The target is a nuclear transport factor 2 domain-containing protein from the Agaricineae, a group of mushroom-forming fungi, and the sequence used here may be just one domain of it. The binder is a 113-residue nanobody, numbered sequentially along its chain rather than by an antibody scheme.

Target sequence: MPTRTRQLTSADIGKAKAWVQEMYRMADSNDVRMVPTFIDDNAVLYLSGSQSLTGRLALERLFQWEYGACARINHIIRDISAGQIYVELWVTYQFKNGLQQSFKYVATWHKSPEDQRASRVDLEGDFSQVFQELTTVAGPPPL

Starting nanobody: QVQLVESGGGLVQPGRSLRLSCAASGYFFSFYSTAWYRQAPGKQRELVASITSSGSTNYADSVKGRFTISRDNGKNTVYLQMNSLKPEDTAVYYCNVPPLDYWGQGTQVTVSS

Backbone model:
């Protein structure tokens, strides 16, 4: 029997916004500790549909690879919607080879209001150019 | 680990068709370009066709109008539809994923009467 999602209050929405803001602040500091802080040990990241990566260690390895290829990554939060944690972002990657890529994407973070960490994140956007450039700078992703 | 498995080759008569498949795993398939190369005995490996992550295609002059490259991101597969085959198309066909620089084992296409 599926568990019903409880109704979100104004306080729940405020906490979700603060959670998102702190998580991206830590990520933009290239601090891989954001993973165990905000993401469950068995969480799943979905990239543009069916491509996925499961588990804290795999996500830490992926983000470390990303951080190692870039001089800077900067997320600008464009909007946070209250239902699920739905975040519209601009992100800028400054790669160590001097190139830069900026693009818009959407992140949906699956986290109940009572939880500290998300169990799933769905990323929707065109990550192909960034992944190709990360691969050029730092080699293939660590899968 | 990255795996690329070519299939669909065979012996066919001139003027016939074959469809090659490149099944991919172990990487984020939809983010990368895929290319088909071929190598005939005693010759250098040559680019046949490529398709980008966004679906843009490029073809060698010798195959334009006869071959079509396509991709299915849901199946992690790239296809090469080869129509109006000629004896000159006889080769081992390989798929490749730049910039990962991974290659499959190849599939033999032989066009002979």
């Amino acid at each position: 029997m599926p568990t019903r999602t409880r109704q979100l209050t104004s306080a729940d929405i405020g906490k979700a916004k603060a959670w998102v803001q702190e998580m991206y602040r830590m990520a933009d500091s290239n601090d891989v500790r954001m993973v165990p802080t905000f993401i469950d040990d068995n969480a799943v990241l979905y990239l543009s549909g069916s491509q996925s990566l499961t588990g804290r260690l795999a996500l830490e390895r992926l983000f470390q690879w990303e951080y190692g290829a870039c001089a800077r990554i900067n997320h600008i939060i464009r909007d946070i919607s209250a239902g699920q944690i739905y975040v519209e972002l601009w992100v800028t990657y400054q790669f160590k080879n001097g190139l830069q890529q900026s693009f818009k994407y959407v992140a949906t973070w699956h986290k109940s209001p009572e939880d500290q960490r998300a169990s799933r994140v769905d990323l929707e956007g065109d990550f192909s150019q960034v992944f190709q450039e990360l691969t050029t700078v730092a080699g293939p992703p660590p899968l | 680990q990255v795996q690329l498995v070519e299939s669909g080759g065979g012996l066919v008569q001139p003027g016939r068709s074959l469809r090659l498949s490149c099944a991919a795993s172990g990487y984020f398939f939809s983010f990368y370009s895929t290319a088909w190369y071929r190598q005939a005995p005693g010759k250098q490996r040559e680019l046949v066709a490529s398709i980008t992550s966004s679906g843009s295609t490029n073809y060698a002059d010798s195959v334009k109008g006869r071959f079509t490259i396509s991709r299915d991101n849901g199946k992690n597969t790239v296809y090469l539809q080869m129509n109006s085959l000629k004896p000159e198309d006889t080769a081992v066909y390989y798929c490749n994923v730049p910039p990962l620089d991974y290659w499959g084992q190849g599939t033999q296409v032989t066009v002979s009467s």

The site on the target brings together strand residues such as L45, L47 and L53, a helix carrying L62, and a loop at G125 and D126 that leads into the helical stretch from F127 to T136. A proline-rich tail, P140 to L143, completes it.

All structures and binding changes here are predictions of a computational model, not observations. Each step makes one or more swaps in the incumbent, the best design so far, and is compared with it. The first incumbent is the starting nanobody, which the model cannot place on the target with confidence.

The first step, F31L in CDR1, leaves predicted affinity about where it was. Leucine keeps the position hydrophobic while giving up the aromatic ring. Neither version has a reliable pose, so there are no contacts to compare, and F31 stays.

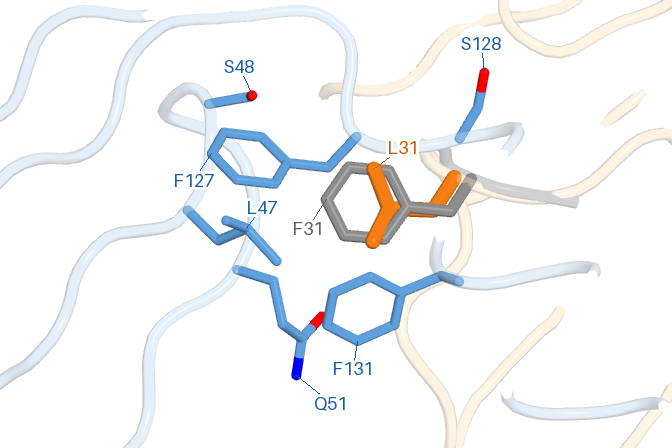
F31L near target L47, F127 and F131, with the old side chain in gray, the new one in orange and target residues in blue. Throughout, dashed lines are the polar contacts of just the one model drawn; the discussion ignores those that don't recur across predictions.

Next comes S30N/S53T, and the predicted effect is roughly neutral. Both swaps, one in CDR1 and one in CDR2, replace serine with a slightly larger polar residue. The binding mode remains uncertain, and neither is kept.

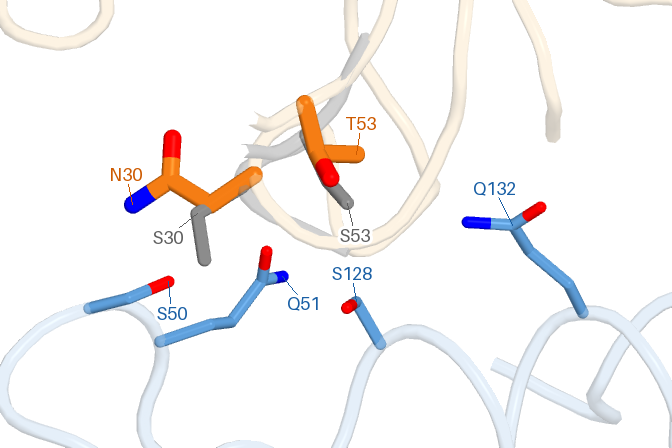
S30N/S53T with target S50, Q51, S128 and Q132.

S53M is predicted to weaken binding. Methionine replaces a small hydroxyl-bearing side chain with a long, greasy one. CDR2 may prefer something small and polar here, though without a dependable pose that is only a guess.

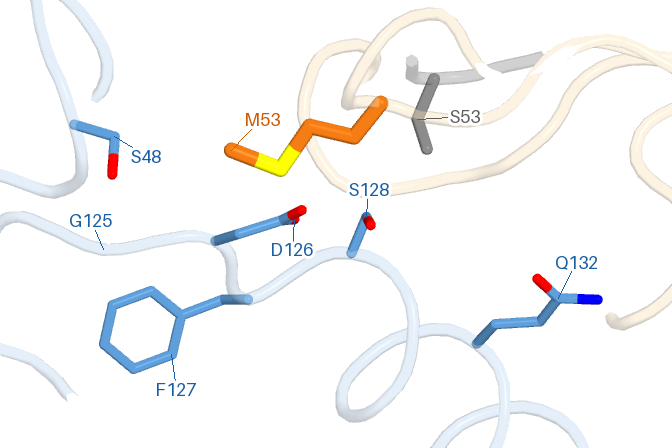
S53M with target D126, F127, S128 and their neighbors.

With F31L/Y32M, the modelled interaction gets weaker. This pair strips two adjacent aromatic rings from CDR1. Since F31L alone made little difference, suspicion falls on the methionine or on the combination, but no trustworthy contacts are available to decide.

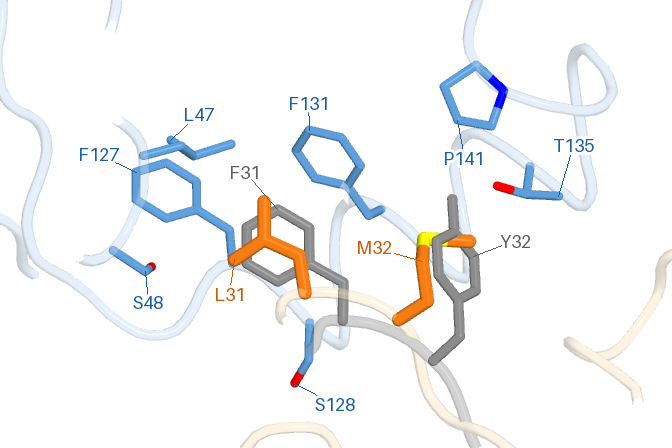
F31L/Y32M with target residues including L47, F127, F131 and T135.

The F31Y variant is a poorer predicted binder. It keeps the ring and adds a hydroxyl, which can be costly to bury without a hydrogen-bond partner. That would fit the tolerance for leucine here, although the pose is still unresolved.

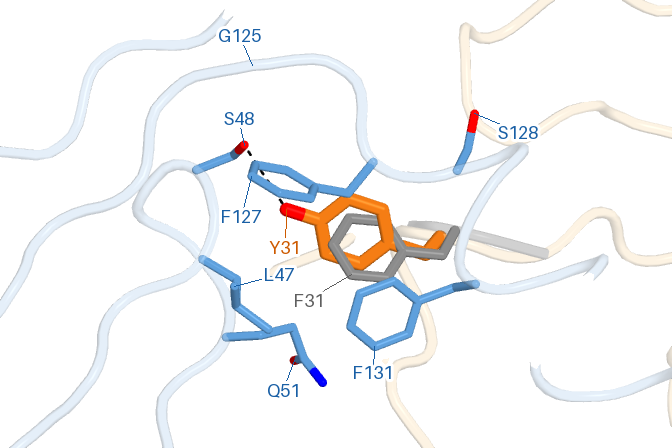
F31Y with target residues including L47, G125, F127 and F131.

For Y32W, the predicted effect is negative. Tryptophan offers a larger aromatic surface than tyrosine, but it does not settle the nanobody onto the target, and the structure gives no clear reason for the loss.

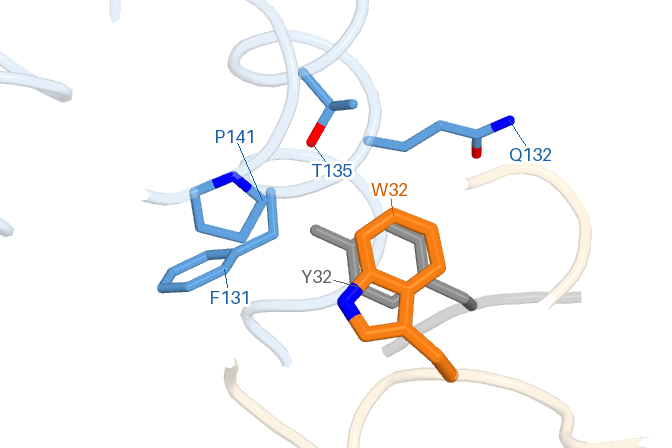
Y32W with target F131, Q132, T135 and P141.

Predicted affinity also falls with Y32R, which replaces the ring with a flexible, positively charged side chain. Arginine can pair with acidic residues, but no convincing pose emerges to support such a pairing. The starting nanobody remains the incumbent.

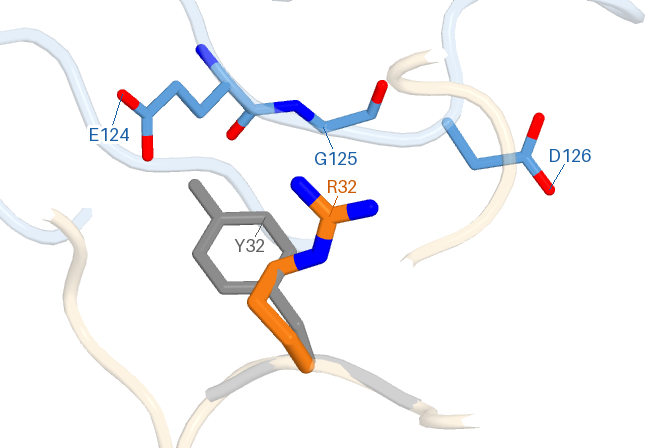
Y32R with target E124, G125 and D126, the old binder laid onto the new pose.

Y32F is predicted to strengthen binding and becomes the incumbent. The nanobody now has a credible pose, with its F32 resting against Q132 and T135 on the target helix. The only chemical change is the loss of a hydroxyl, so a plain ring seems to seat more readily in this version of the loop. The uncertain earlier pose prevents a closer explanation.

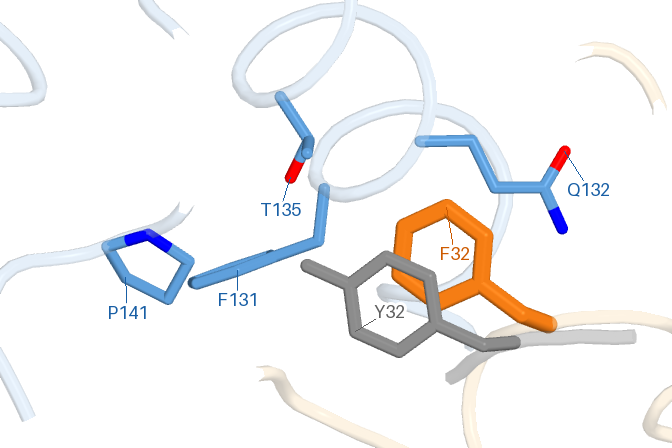
Y32F with target F131, Q132, T135 and P141.

With F28Y, also in CDR1, predicted affinity rises sharply. The old phenylalanine touched target L47, Q51, L62, F131, P141 and L143. Tyrosine keeps L62, P141 and L143, lets go of the others, and picks up L53 and P142. Its hydroxyl can do something phenylalanine cannot, and the residue now makes a hydrogen bond to the backbone of target P142.

The whole pose shifts as well. Binder F31 gains target L53, and binder F32 moves onto F131 and P141. In exchange, binder V2 leaves target P140, and F31 loses its contact with target S128 and its backbone hydrogen bond to Q132. The gain plausibly reflects both the new bond to the tail and a better seating of CDR1 among hydrophobic residues. Y28 joins F32 in the incumbent.

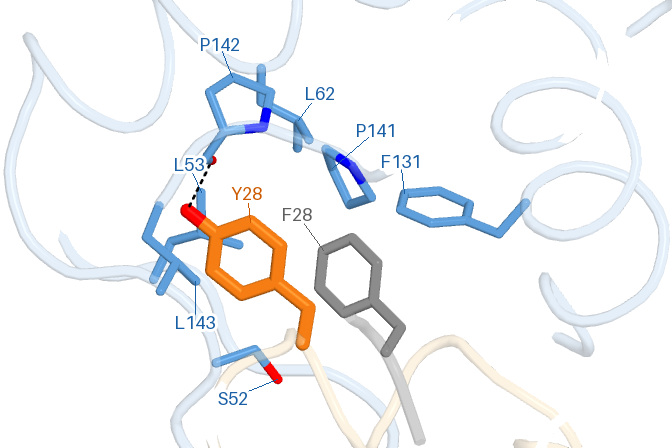
F28Y with target residues including L53, L62, P141, P142 and L143.

S33H makes the modelled interaction much weaker. In the incumbent, binder S33 forms a hydrogen bond to target S128, and with histidine the model no longer finds a reliable pose. A short serine-to-serine link requires a close approach, which an imidazole ring may obstruct. S33 stays.

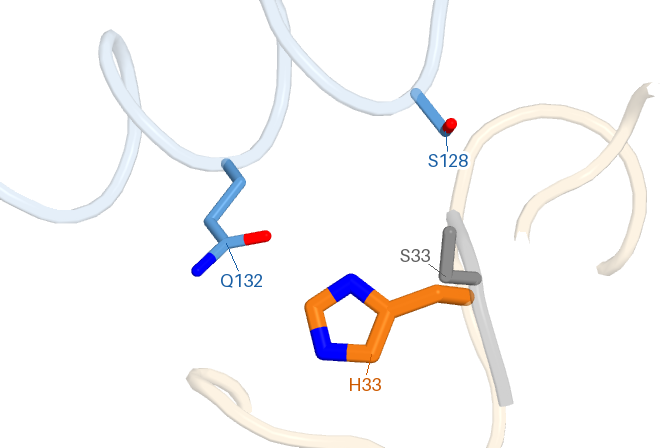
S33H with target S128 and Q132.

The F32L variant is a far poorer predicted binder. Phenylalanine lay against target F131 and P141, whereas leucine leaves the placement of the whole nanobody in doubt. Being hydrophobic is apparently not enough here. A flat ring probably matches these two cyclic side chains better than a branched one does.

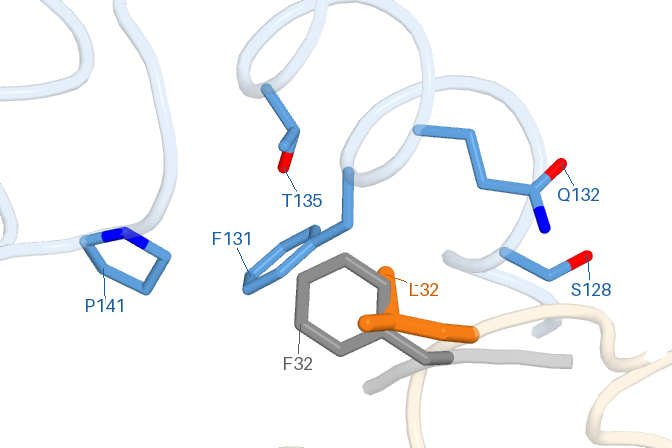
F32L with target residues including F131, T135 and P141.

The next step is F32Y/S33R, and its predicted effect is negative. Binder Y32 keeps the contact with target F131 and trades P141 for T135, to which it also makes a hydrogen bond. Binder R33 bonds to target Q132 in place of serine's link to S128.

Other contacts rearrange too. Binder S30 gains a hydrogen bond to target S52, while F31 picks up L62 and P141 but loses F127. Binder Y28 loses L62, and the backbone of binder S54 gives up its bond to target D126. A bulky residue at 33 could be the problem, as with histidine, but the two swaps arrive together and neither is carried forward.

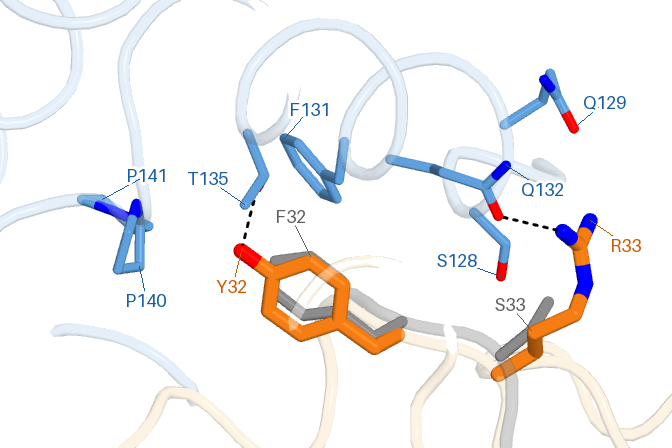
F32Y/S33R with target residues including S128, F131, Q132 and T135.

T52S in CDR2 leaves the modelled interaction essentially unchanged. Both threonine and serine at this binder position form a hydrogen bond to target D126. That suggests the hydroxyl does the work and the methyl group adds little. The incumbent keeps T52.

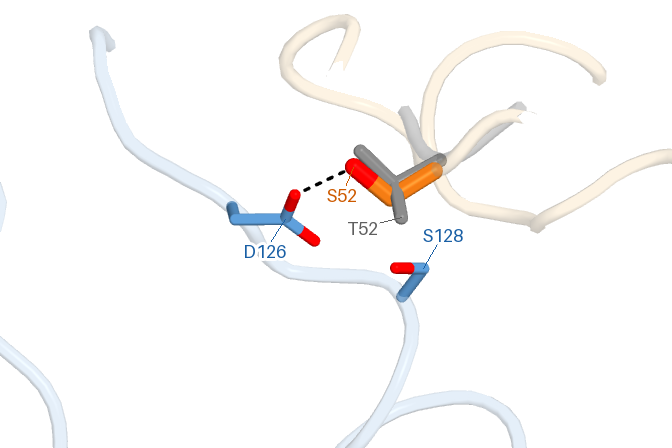
Binder swap T52S with target D126 and S128.

With F32Y/P99G, the modelled interaction gets stronger, and both swaps enter the incumbent. Binder Y32 again leaves target P141, stays on F131, and both touches and hydrogen-bonds to T135. In CDR3, P99 sat against target Q132 and T135, whereas glycine only grazes those two and T136. Binder Y28 loses its packing against target P142, and the backbone bond from binder S54 to target D126 goes too.

Glycine may let CDR3 relax against the helix while the tyrosine hydroxyl finds its partner. Neither swap is tested alone on this incumbent, so the credit belongs to the pair. Tyrosine at 32 lost to phenylalanine in the starting nanobody yet is part of a gain here, which suggests that its value depends on the residues around it.

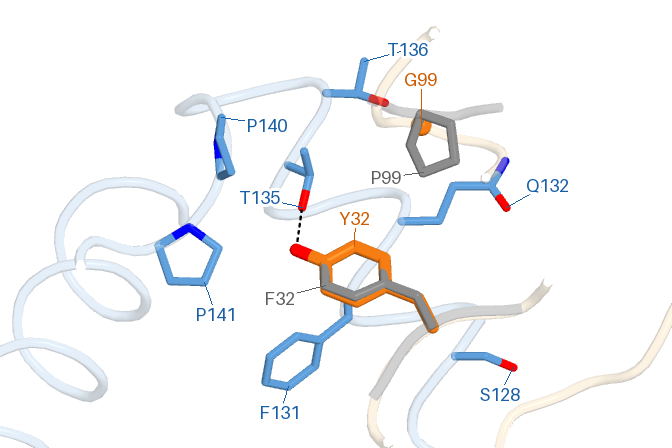
F32Y/P99G with target residues including F131, Q132, T135 and T136.

S54T is predicted to weaken binding greatly. Binder S54 both touched and hydrogen-bonded to target D126. Threonine touches G125 and D126 but makes no such bond. Next door, binder S53 loses its hydrogen bonds to the backbone of target F127 and S128, along with its packing against S128. One added methyl group seems enough to push CDR2 out of a closely fitted polar network, and the swap is dropped.

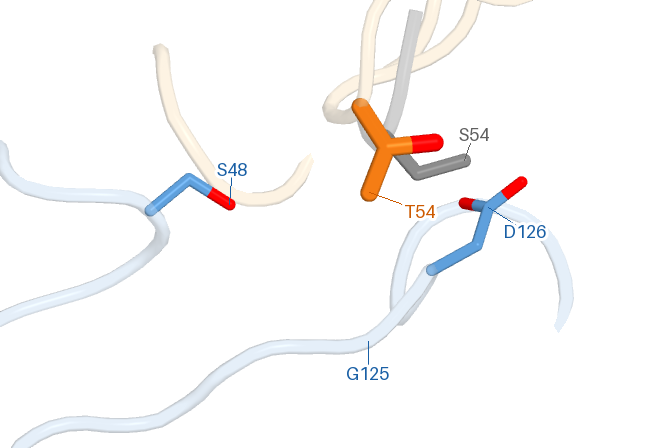
S54T with target S48, G125 and D126.

With G99N, predicted affinity falls steeply. Where glycine lightly brushed the target helix, asparagine forms a hydrogen bond to the backbone of Q132, and the pose shifts. Binder Y28 gains target F131, S30 bonds to the backbone of target G49, and F31 gains target S50. However, F31 loses target L45 and L53, and binder S33 loses its bond to target S128. The new polar contacts apparently do not make up for unseating CDR1, so G99 stays.

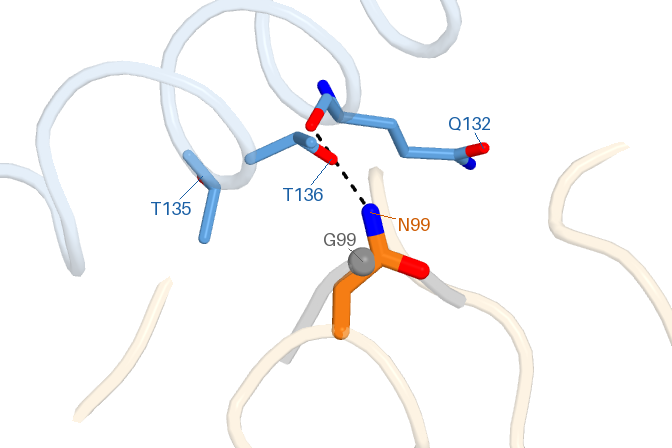
G99N with target Q132, T135 and T136.

The best design overall is the incumbent produced by F32Y/P99G. It differs from the start by F28Y/P99G alone, because position 32 has returned to tyrosine. It is a far better predicted binder than the starting nanobody, though the model is only moderately confident about its interface.

Final nanobody: QVQLVESGGGLVQPGRSLRLSCAASGYYFSFYSTAWYRQAPGKQRELVASITSSGSTNYADSVKGRFTISRDNGKNTVYLQMNSLKPEDTAVYYCNVPGLDYWGQGTQVTVSS

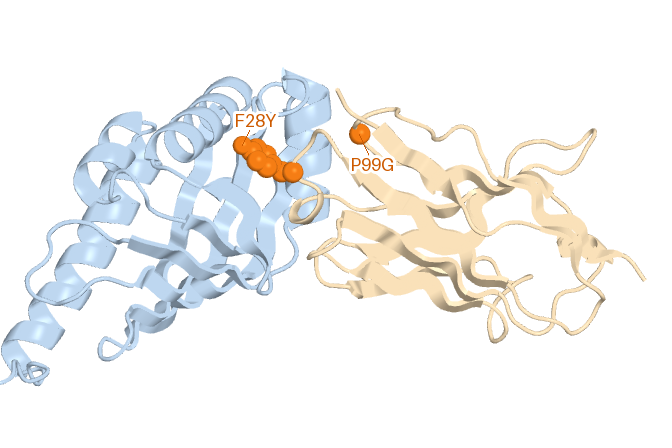
The final complex, with the target in pale blue, the binder in pale orange and the side chains that differ from the start as orange spheres.

The predictions favor an aromatic CDR1 against this target's hydrophobic patch. Tyrosine at binder position 28 lies against target L53, L62, P141 and L143. Binder F31 sits among target L45, L47, S52, L53, F127 and F131, although its alternatives were tried only before a clear pose emerged. Position 32 favors a six-membered aromatic ring against target F131: phenylalanine, or tyrosine bonded to T135 when glycine occupies 99.

Beside that patch, the predictions favor small hydroxyl-bearing side chains. Binder S33 bonds to target S128, while binder T52, S53 and S54 all bond to target D126, with S53 also holding the backbone of F127 and S128. Serine serves about as well as threonine at 52. In CDR3, P98 rests on target Q132 and L100 on T135 and P140, with glycine between them.

The changes the model disfavors are bulk at binder position 33, methionine at 53, branching at 54, asparagine at 99, tyrosine at 31, and leucine, arginine or tryptophan at 32. A new hydrogen bond is unlikely to raise predicted affinity if it pulls CDR1 away from the target's leucines.